Designing a minibinder against a bacterial antibiotic biosynthesis monooxygenase

An exposed phenylalanine on a strand of this bacterial antibiotic biosynthesis monooxygenase offers a 70-residue minibinder an aromatic surface to lie against, flanked by helices and a proline-containing loop.

Target sequence: MSVVVRVEAQAKPDTRDVLIDALRDILPETRAYEGCDFVDVLCDLDNPDTVVLAERWTSREHYQTYINWRAERGDLDKLIALLSGPPSFRFFEKVDA

Starting binder: GGDEKEKEEEEEIKDVLIELEIKLVWLRYYARKYMKYEGGSPEGVEKFLEKFEDALKEAERKLKKLEKKQ

Backbone model:
Amino acid sequence: MSVVVRVEAQAKPDTRDVLIDALRDILPETRAYEGCDFVDVLCDLDNPDTVVLAERWTSREHYQTYINWRAERGDLDKLIALLSGPPSFRFFEKVDA
Amino acid sequence: GGDEKEKEEEEEIKDVLIELEIKLVWLRYYARKYMKYEGGSPEGVEKFLEKFEDALKEAERKLKKLEKKQ
Repeated sequence: MSVVVRVEAQAKPDTRDVLIDALRDILPETRAYEGCDFVDVLCDLDNPDTVVLAERWTSREHYQTYINWRAERGDLDKLIALLSGPPSFRFFEKVDA
Repeated sequence: GGDEKEKEEEEEIKDVLIELEIKLVWLRYYARKYMKYEGGSPEGVEKFLEKFEDALKEAERKLKKLEKKQ
């Protein structure tokens, strides 16, 4: 069953645009990774430091494998340096309505 | 029926554990970088512990819901 993952990140003050640029560098490989359907980057209109990634993956296991791959490569260093804390994760099932 | 229900419950438990592991990968990565860049200040340690506790509480809440559905 496919899964939608909502990742909410808080950029450090005045770093939101730098974070977006870093995501532009990283996300092409994410979108090409096995099991990734899409990744959308959303800026919160009410909270300018809040950035949300909305992603769909073939399964939680595909996403888990991808995250472990990023961690082993050290790719997350650049992102974490720009955040005020760890991201929050929510997992959803898509329901046709 | 009980066999299909038990297998479905095992998959739901597995899914919760996978979600927890995903969060813990980021927390471990953050803790490692925090020590390198911020020197382990009390405020930074508390922020890390808060997120760690939130991840555990969410997993516990989901597992409790699965137990009650039995």

All structures and binding outcomes here are computed, and none is measured. Positions refer to the binder, while labels such as F89, the phenylalanine above, refer to the target unless stated otherwise. The binder's first helix runs from R60 past F89 to I80, and its second approaches the loop around P86. Each candidate is compared with the reference, the best design so far.

1. The first candidate changes I to E at position 18, V to L at 25, L to Q at 27 and K to R at 33. The original residues touch, respectively, R60 and Q64; I67; P86; and I80 and D77, the last through a salt bridge. Compared with the reference, these changes produce looser predicted binding. No reliable pose emerges, perhaps because polar groups replace hydrophobic packing at 18 and 27.

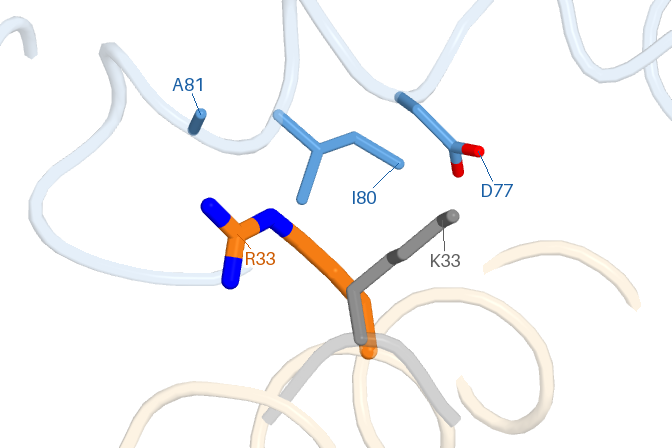
K to R at position 33 near D77, I80 and A81, with the old side chain gray, the new one orange and target residues blue. Dashes in these pictures mark polar contacts in a single prediction; the text goes by what most predictions agree on, which may be fewer bonds.

2. Next come E to M at position 19 and I to T at 22. The glutamate pairs with R60 and touches F91, while the isoleucine sits among Y63, Q64, F89 and F91. This variant is predicted to engage the target less strongly than the reference. Its placement is uncertain, but methionine cannot form the salt bridge, and threonine probably suits the aromatic cluster poorly.

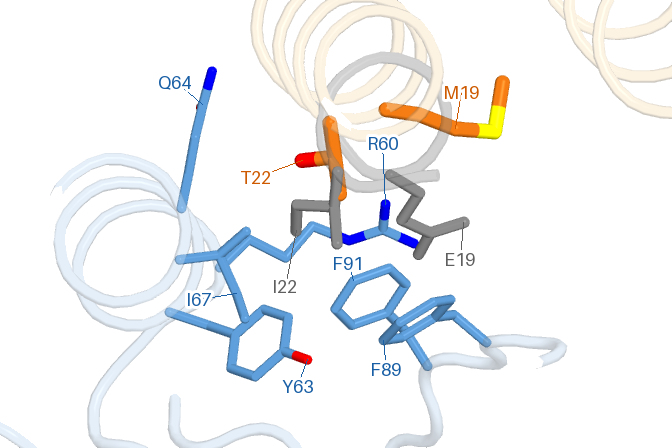
E to M at position 19 and I to T at 22, with R60, Y63, F89 and F91.

3. D to E at position 15 lengthens a salt-bridge partner of R60, and I to E at 18 replaces a residue resting on R60 and Q64. The pair makes for a worse binder in the model. Without a dependable structure, one can only suspect lost packing and crowded negative charge near E61.

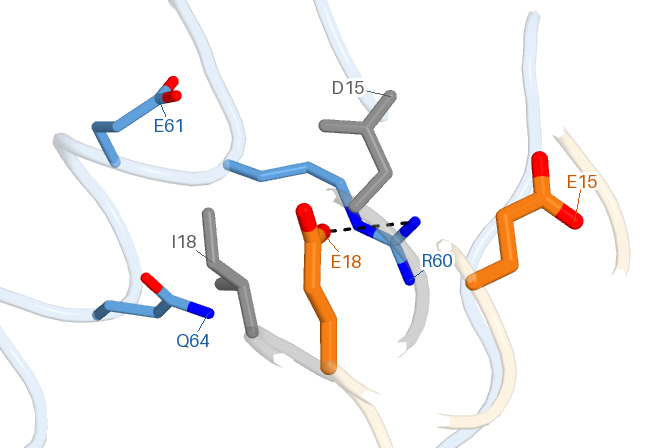
Glutamates at positions 15 and 18, beside R60, E61 and Q64.

4. This candidate changes E to I at position 19, L to V at 27, Y to M at 30 and K to G at 33. These positions meet R60 and F91; P86; I80, G85 and P86; and D77 and I80. With the changes applied, predicted binding is reduced. The pose is unresolved, though losing the aromatic ring and the charge at 19 could matter, as could glycine's tendency to loosen helices.

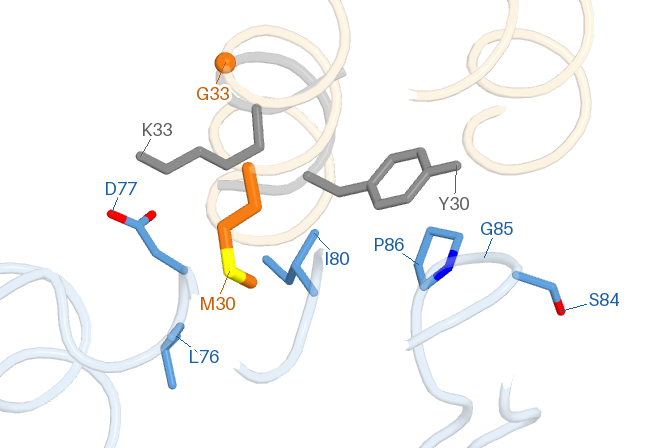
Y to M at position 30 and K to G at 33, laid onto the earlier design's pose near D77, I80 and P86.

5. E to G at position 21 replaces a hydrogen-bond partner of Q64. Y to N at 29 replaces a ring that touches A71, L76 and I80 and hydrogen-bonds to G74 and D77. The computed outcome is a less stable complex, with no trustworthy geometry. Both glycine and asparagine are poor helix formers, which may explain it.

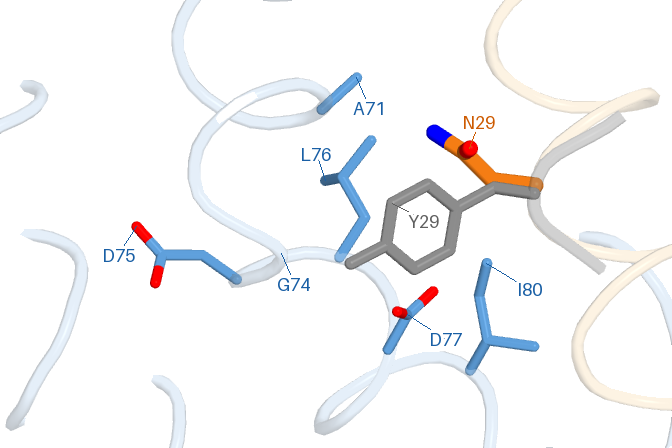
Y to N at position 29, with A71, G74, L76, D77 and I80.

6. E to D at position 19 shortens the acid facing R60 and F91, and V to L at 25 enlarges the residue on I67. Together they produce roughly equivalent predicted binding, and the reference stays. Preserving charge and hydrophobic character may be enough, although the contacts cannot be established.

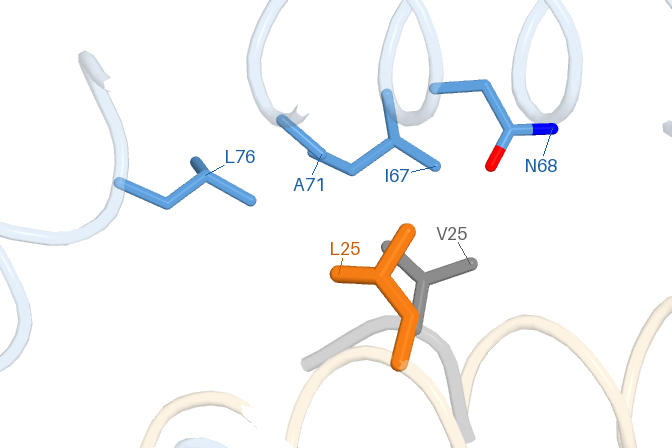
V to L at position 25, near I67, N68 and L76.

7. The changes are I to N at position 18, E to Q at 19, E to L at 21 and Y to F at 30. The first three sites meet the R60 and Q64 region, and the tyrosine lies on I80, G85 and P86. The variant is expected to engage the target less strongly. It has no well-defined pose, and disrupted packing and polar bonds around R60 and Q64 are plausible causes.

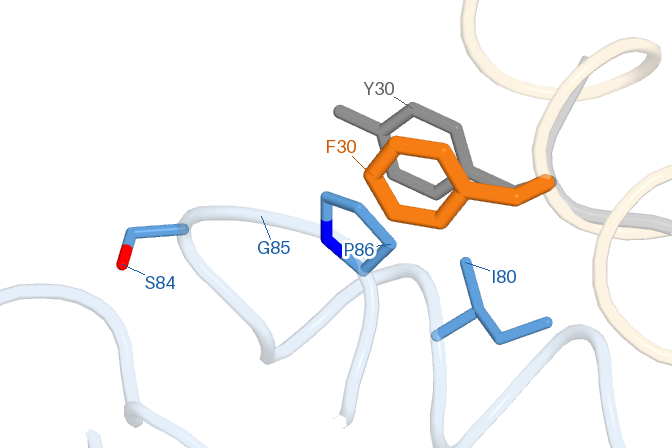
Y to F at position 30, with I80, S84, G85 and P86.

8. K to L at position 33 replaces the lysine that touches I80 and pairs with D77, while Y to H at 34 alters a residue without steady target contact. These make for a much better predicted binder, which becomes the reference. Leucine packs on D77 and I80, histidine stays off the interface, and the binder's Y29 loses its hydrogen bond to the G74 backbone. A helix-favoring hydrophobe may suit I80 better than lysine does, although neither change is tested alone.

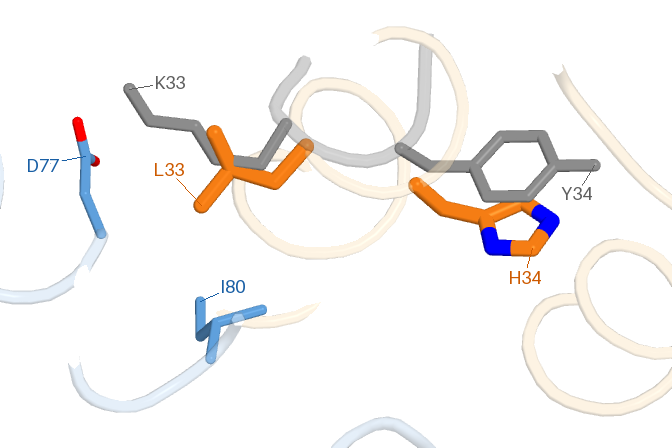
K to L at position 33 and Y to H at 34, with D77 and I80.

9. The new reference receives K to R at position 23, Y to W at 30, E to I at 38 and K to E at 51. The outgoing residues contact F89; I80, G85 and P86; K12, by a salt bridge; and P86. Predicted binding is sharply reduced, and no convincing pose remains. Tryptophan may be too bulky for the loop, and isoleucine cannot pair with K12.

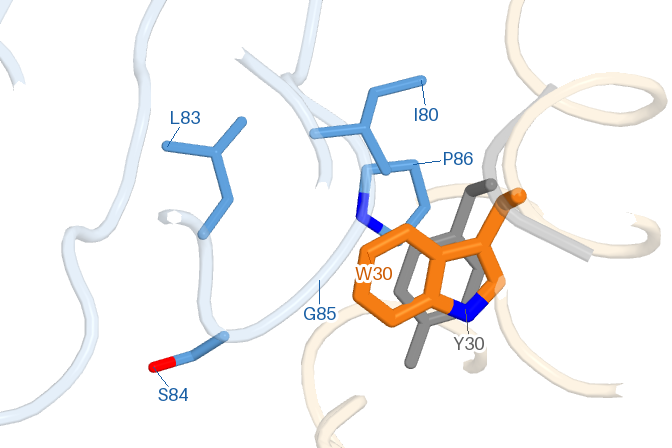
Y to W at position 30, beside I80, S84, G85 and P86.

10. This candidate carries I to V at position 18, E to R at 21, K to R at 23 and K to M at 47. The isoleucine touches R60, E61 and Q64, the glutamate bonds to Q64, and the lysines meet F89 and the S84 backbone, respectively. The modelled complex is greatly destabilized. Its arrangement is unclear, but reduced packing at 18 and reversed charge at 21 may contribute.

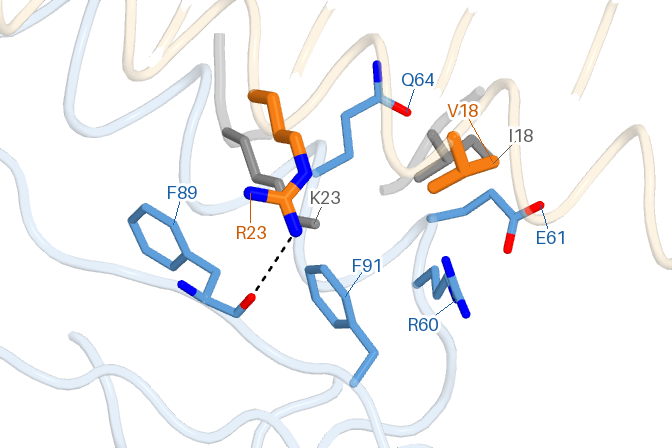
I to V at position 18 and K to R at 23, with R60, Q64 and F89.

11. Four conservative changes follow: I to L at position 18, I to V at 22, K to R at 23 and K to R at 47. The old residues meet R60, E61 and Q64; the aromatic cluster; F89; and S84. The set produces far looser predicted binding and no credible pose. Shape may matter as much as chemical class here, and arginine at 23, shared with the previous two candidates, is also suspect.

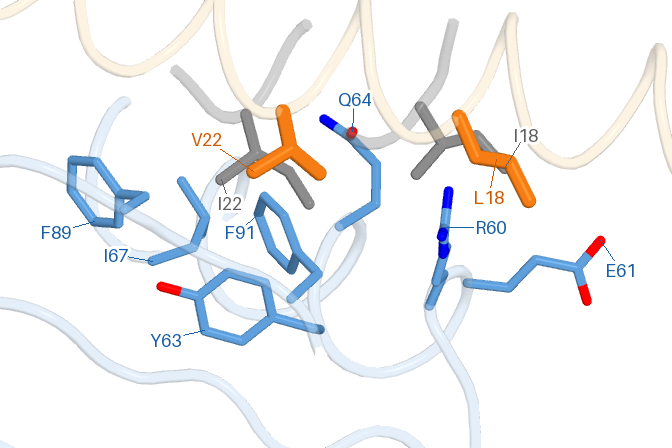
I to L at position 18 and I to V at 22, among R60, Y63, F89 and F91.

12. E to M at position 19 replaces the acid on R60 and F91, and Y to F at 30 trims the ring on I80, G85 and P86. The variant is predicted to engage the target far less strongly. No reliable contacts are available, but since the ring is preserved, the missing acid seems the likelier cause.

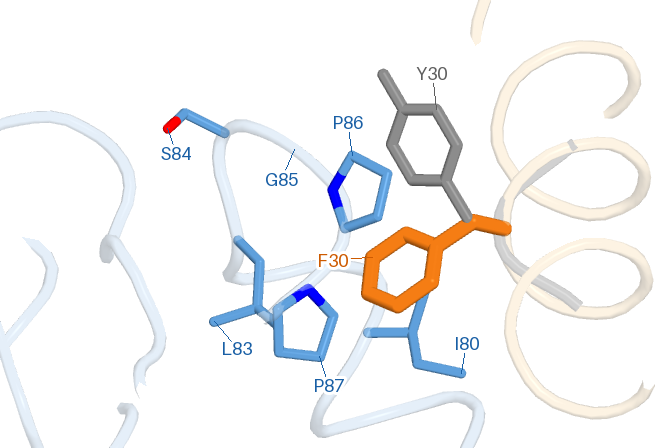
Y to F at position 30, near I80, G85, P86 and P87.

13. The changes are I to W at position 18, E to R at 19, K to E at 23 and E to T at 38. The first two sites adjoin R60, the lysine rests on F89, and the last glutamate pairs with K12. They make for a far worse predicted binder, whose placement is indeterminate. Arginine probably repels R60, and tryptophan may crowd it.

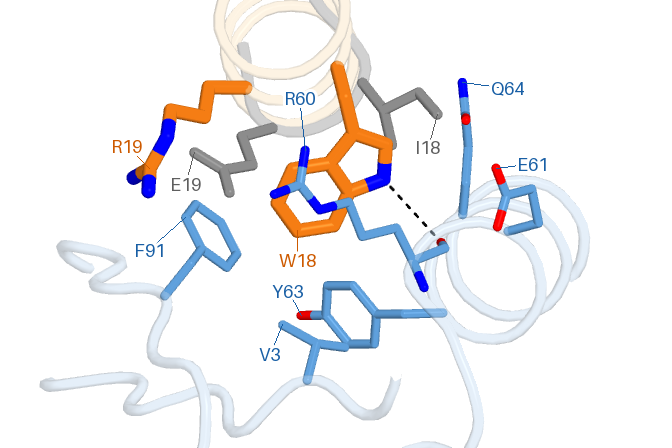
I to W at position 18 and E to R at 19, with R60, Q64 and F91.

14. This candidate changes D to S at position 15, E to M at 19, Y to F at 29 and E to Q at 38. The acids pair with R60 or K12, and the tyrosine hydrogen-bonds to D77 and the A71 backbone. Modelled binding is strongly reduced. The pose is uncertain, though neutralizing the partners of both basic residues is a likely burden.

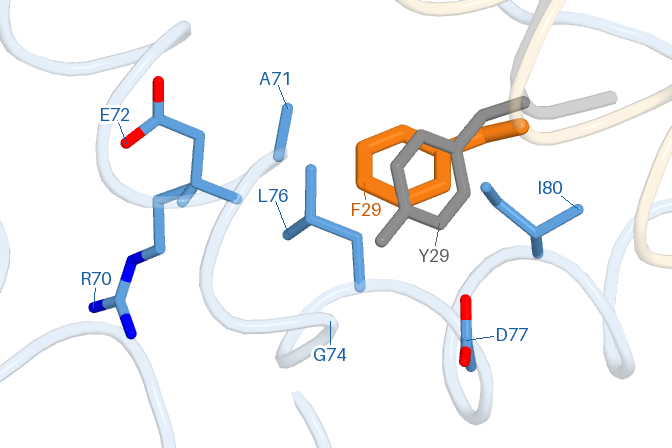
Y to F at position 29, with A71, L76, D77 and I80.

15. E to I at position 19, E to R at 21 and Y to F at 29 replace partners of R60, Q64 and D77, while F to Y at 48 alters a residue with no steady target contact. The computed outcome is a much less stable complex. No dependable structure explains it, but the acid at 19 is again absent.

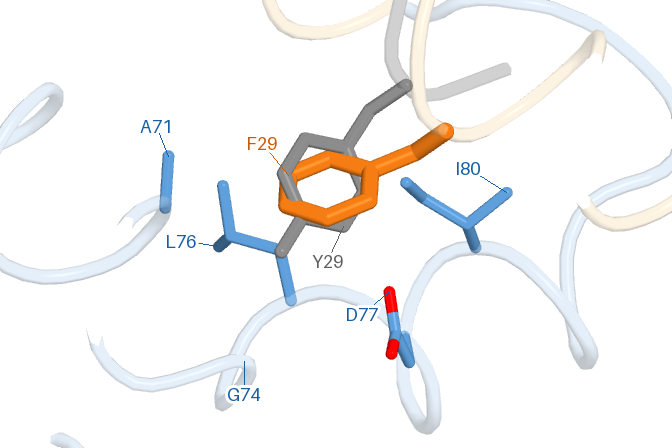
Y to F at position 29, beside A71, G74, L76 and D77.

16. Here the changes are I to T at position 13, W to F at 26, Y to T at 29 and Y to F at 30. The isoleucine makes no steady contact, and the tryptophan touches I67, L76, I80, P87 and F89. The tyrosines lie on either side of I80, toward D77 and P86. The combination produces much tighter predicted binding and becomes the reference. Position 13 stays off the interface, phenylalanine at 26 keeps the tryptophan's partners, threonine at 29 touches only I80, and phenylalanine at 30 adds S84. The binder's R32 gains a salt bridge to D77, while its K47 trades the S84 hydrogen bond for packing on G85. Smaller side chains may let the helix settle more closely, though no single change can be credited.

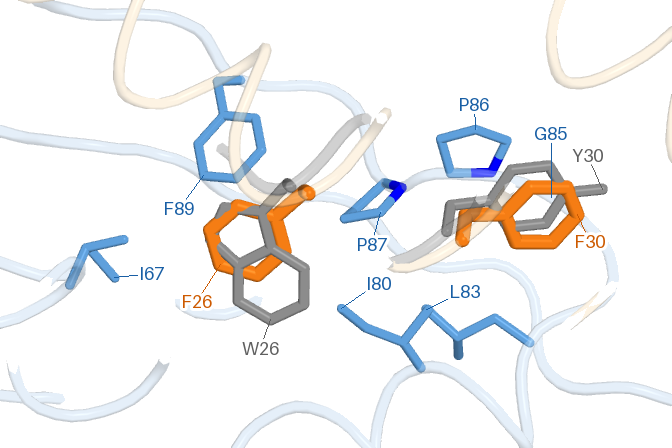
W to F at position 26 and Y to F at 30, with I67, I80, P86 and F89.

The best design overall is candidate 16, which retains the changes of candidate 8. It has a confidently modelled interface and is predicted to bind far better than the start.

Final binder: GGDEKEKEEEEETKDVLIELEIKLVFLRTFARLHMKYEGGSPEGVEKFLEKFEDALKEAERKLKKLEKKQ

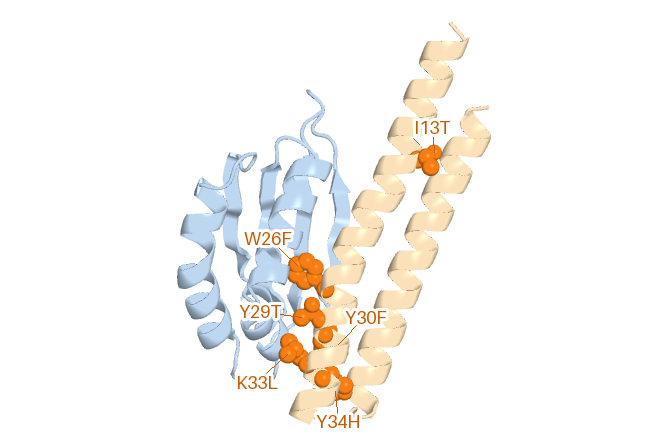
The final complex, with the target pale blue, the binder pale orange and side chains that differ from the start as orange spheres.

The predictions favor a hydrophobic helical face bordered by charged partners. Isoleucines at 18 and 22 cover the R60 and Q64 region and the aromatic cluster, phenylalanines at 26 and 30 flank I80, and leucine at 33 extends that surface. Smaller aliphatic residues at 25 and 27 meet I67 and P86. Acids at 15 and 19 face R60, glutamates at 21 and 38 meet Q64 and K12, and arginine at 32 pairs with D77. Position 29 can be as small as threonine in this setting.

The predictions disfavor removing the acid at 19, replacing either central isoleucine, placing arginine at 23 or introducing glycine into the helix. Because every candidate combines changes, these preferences remain inferences: phenylalanine at 30 appears both in weaker predicted binders and in the best.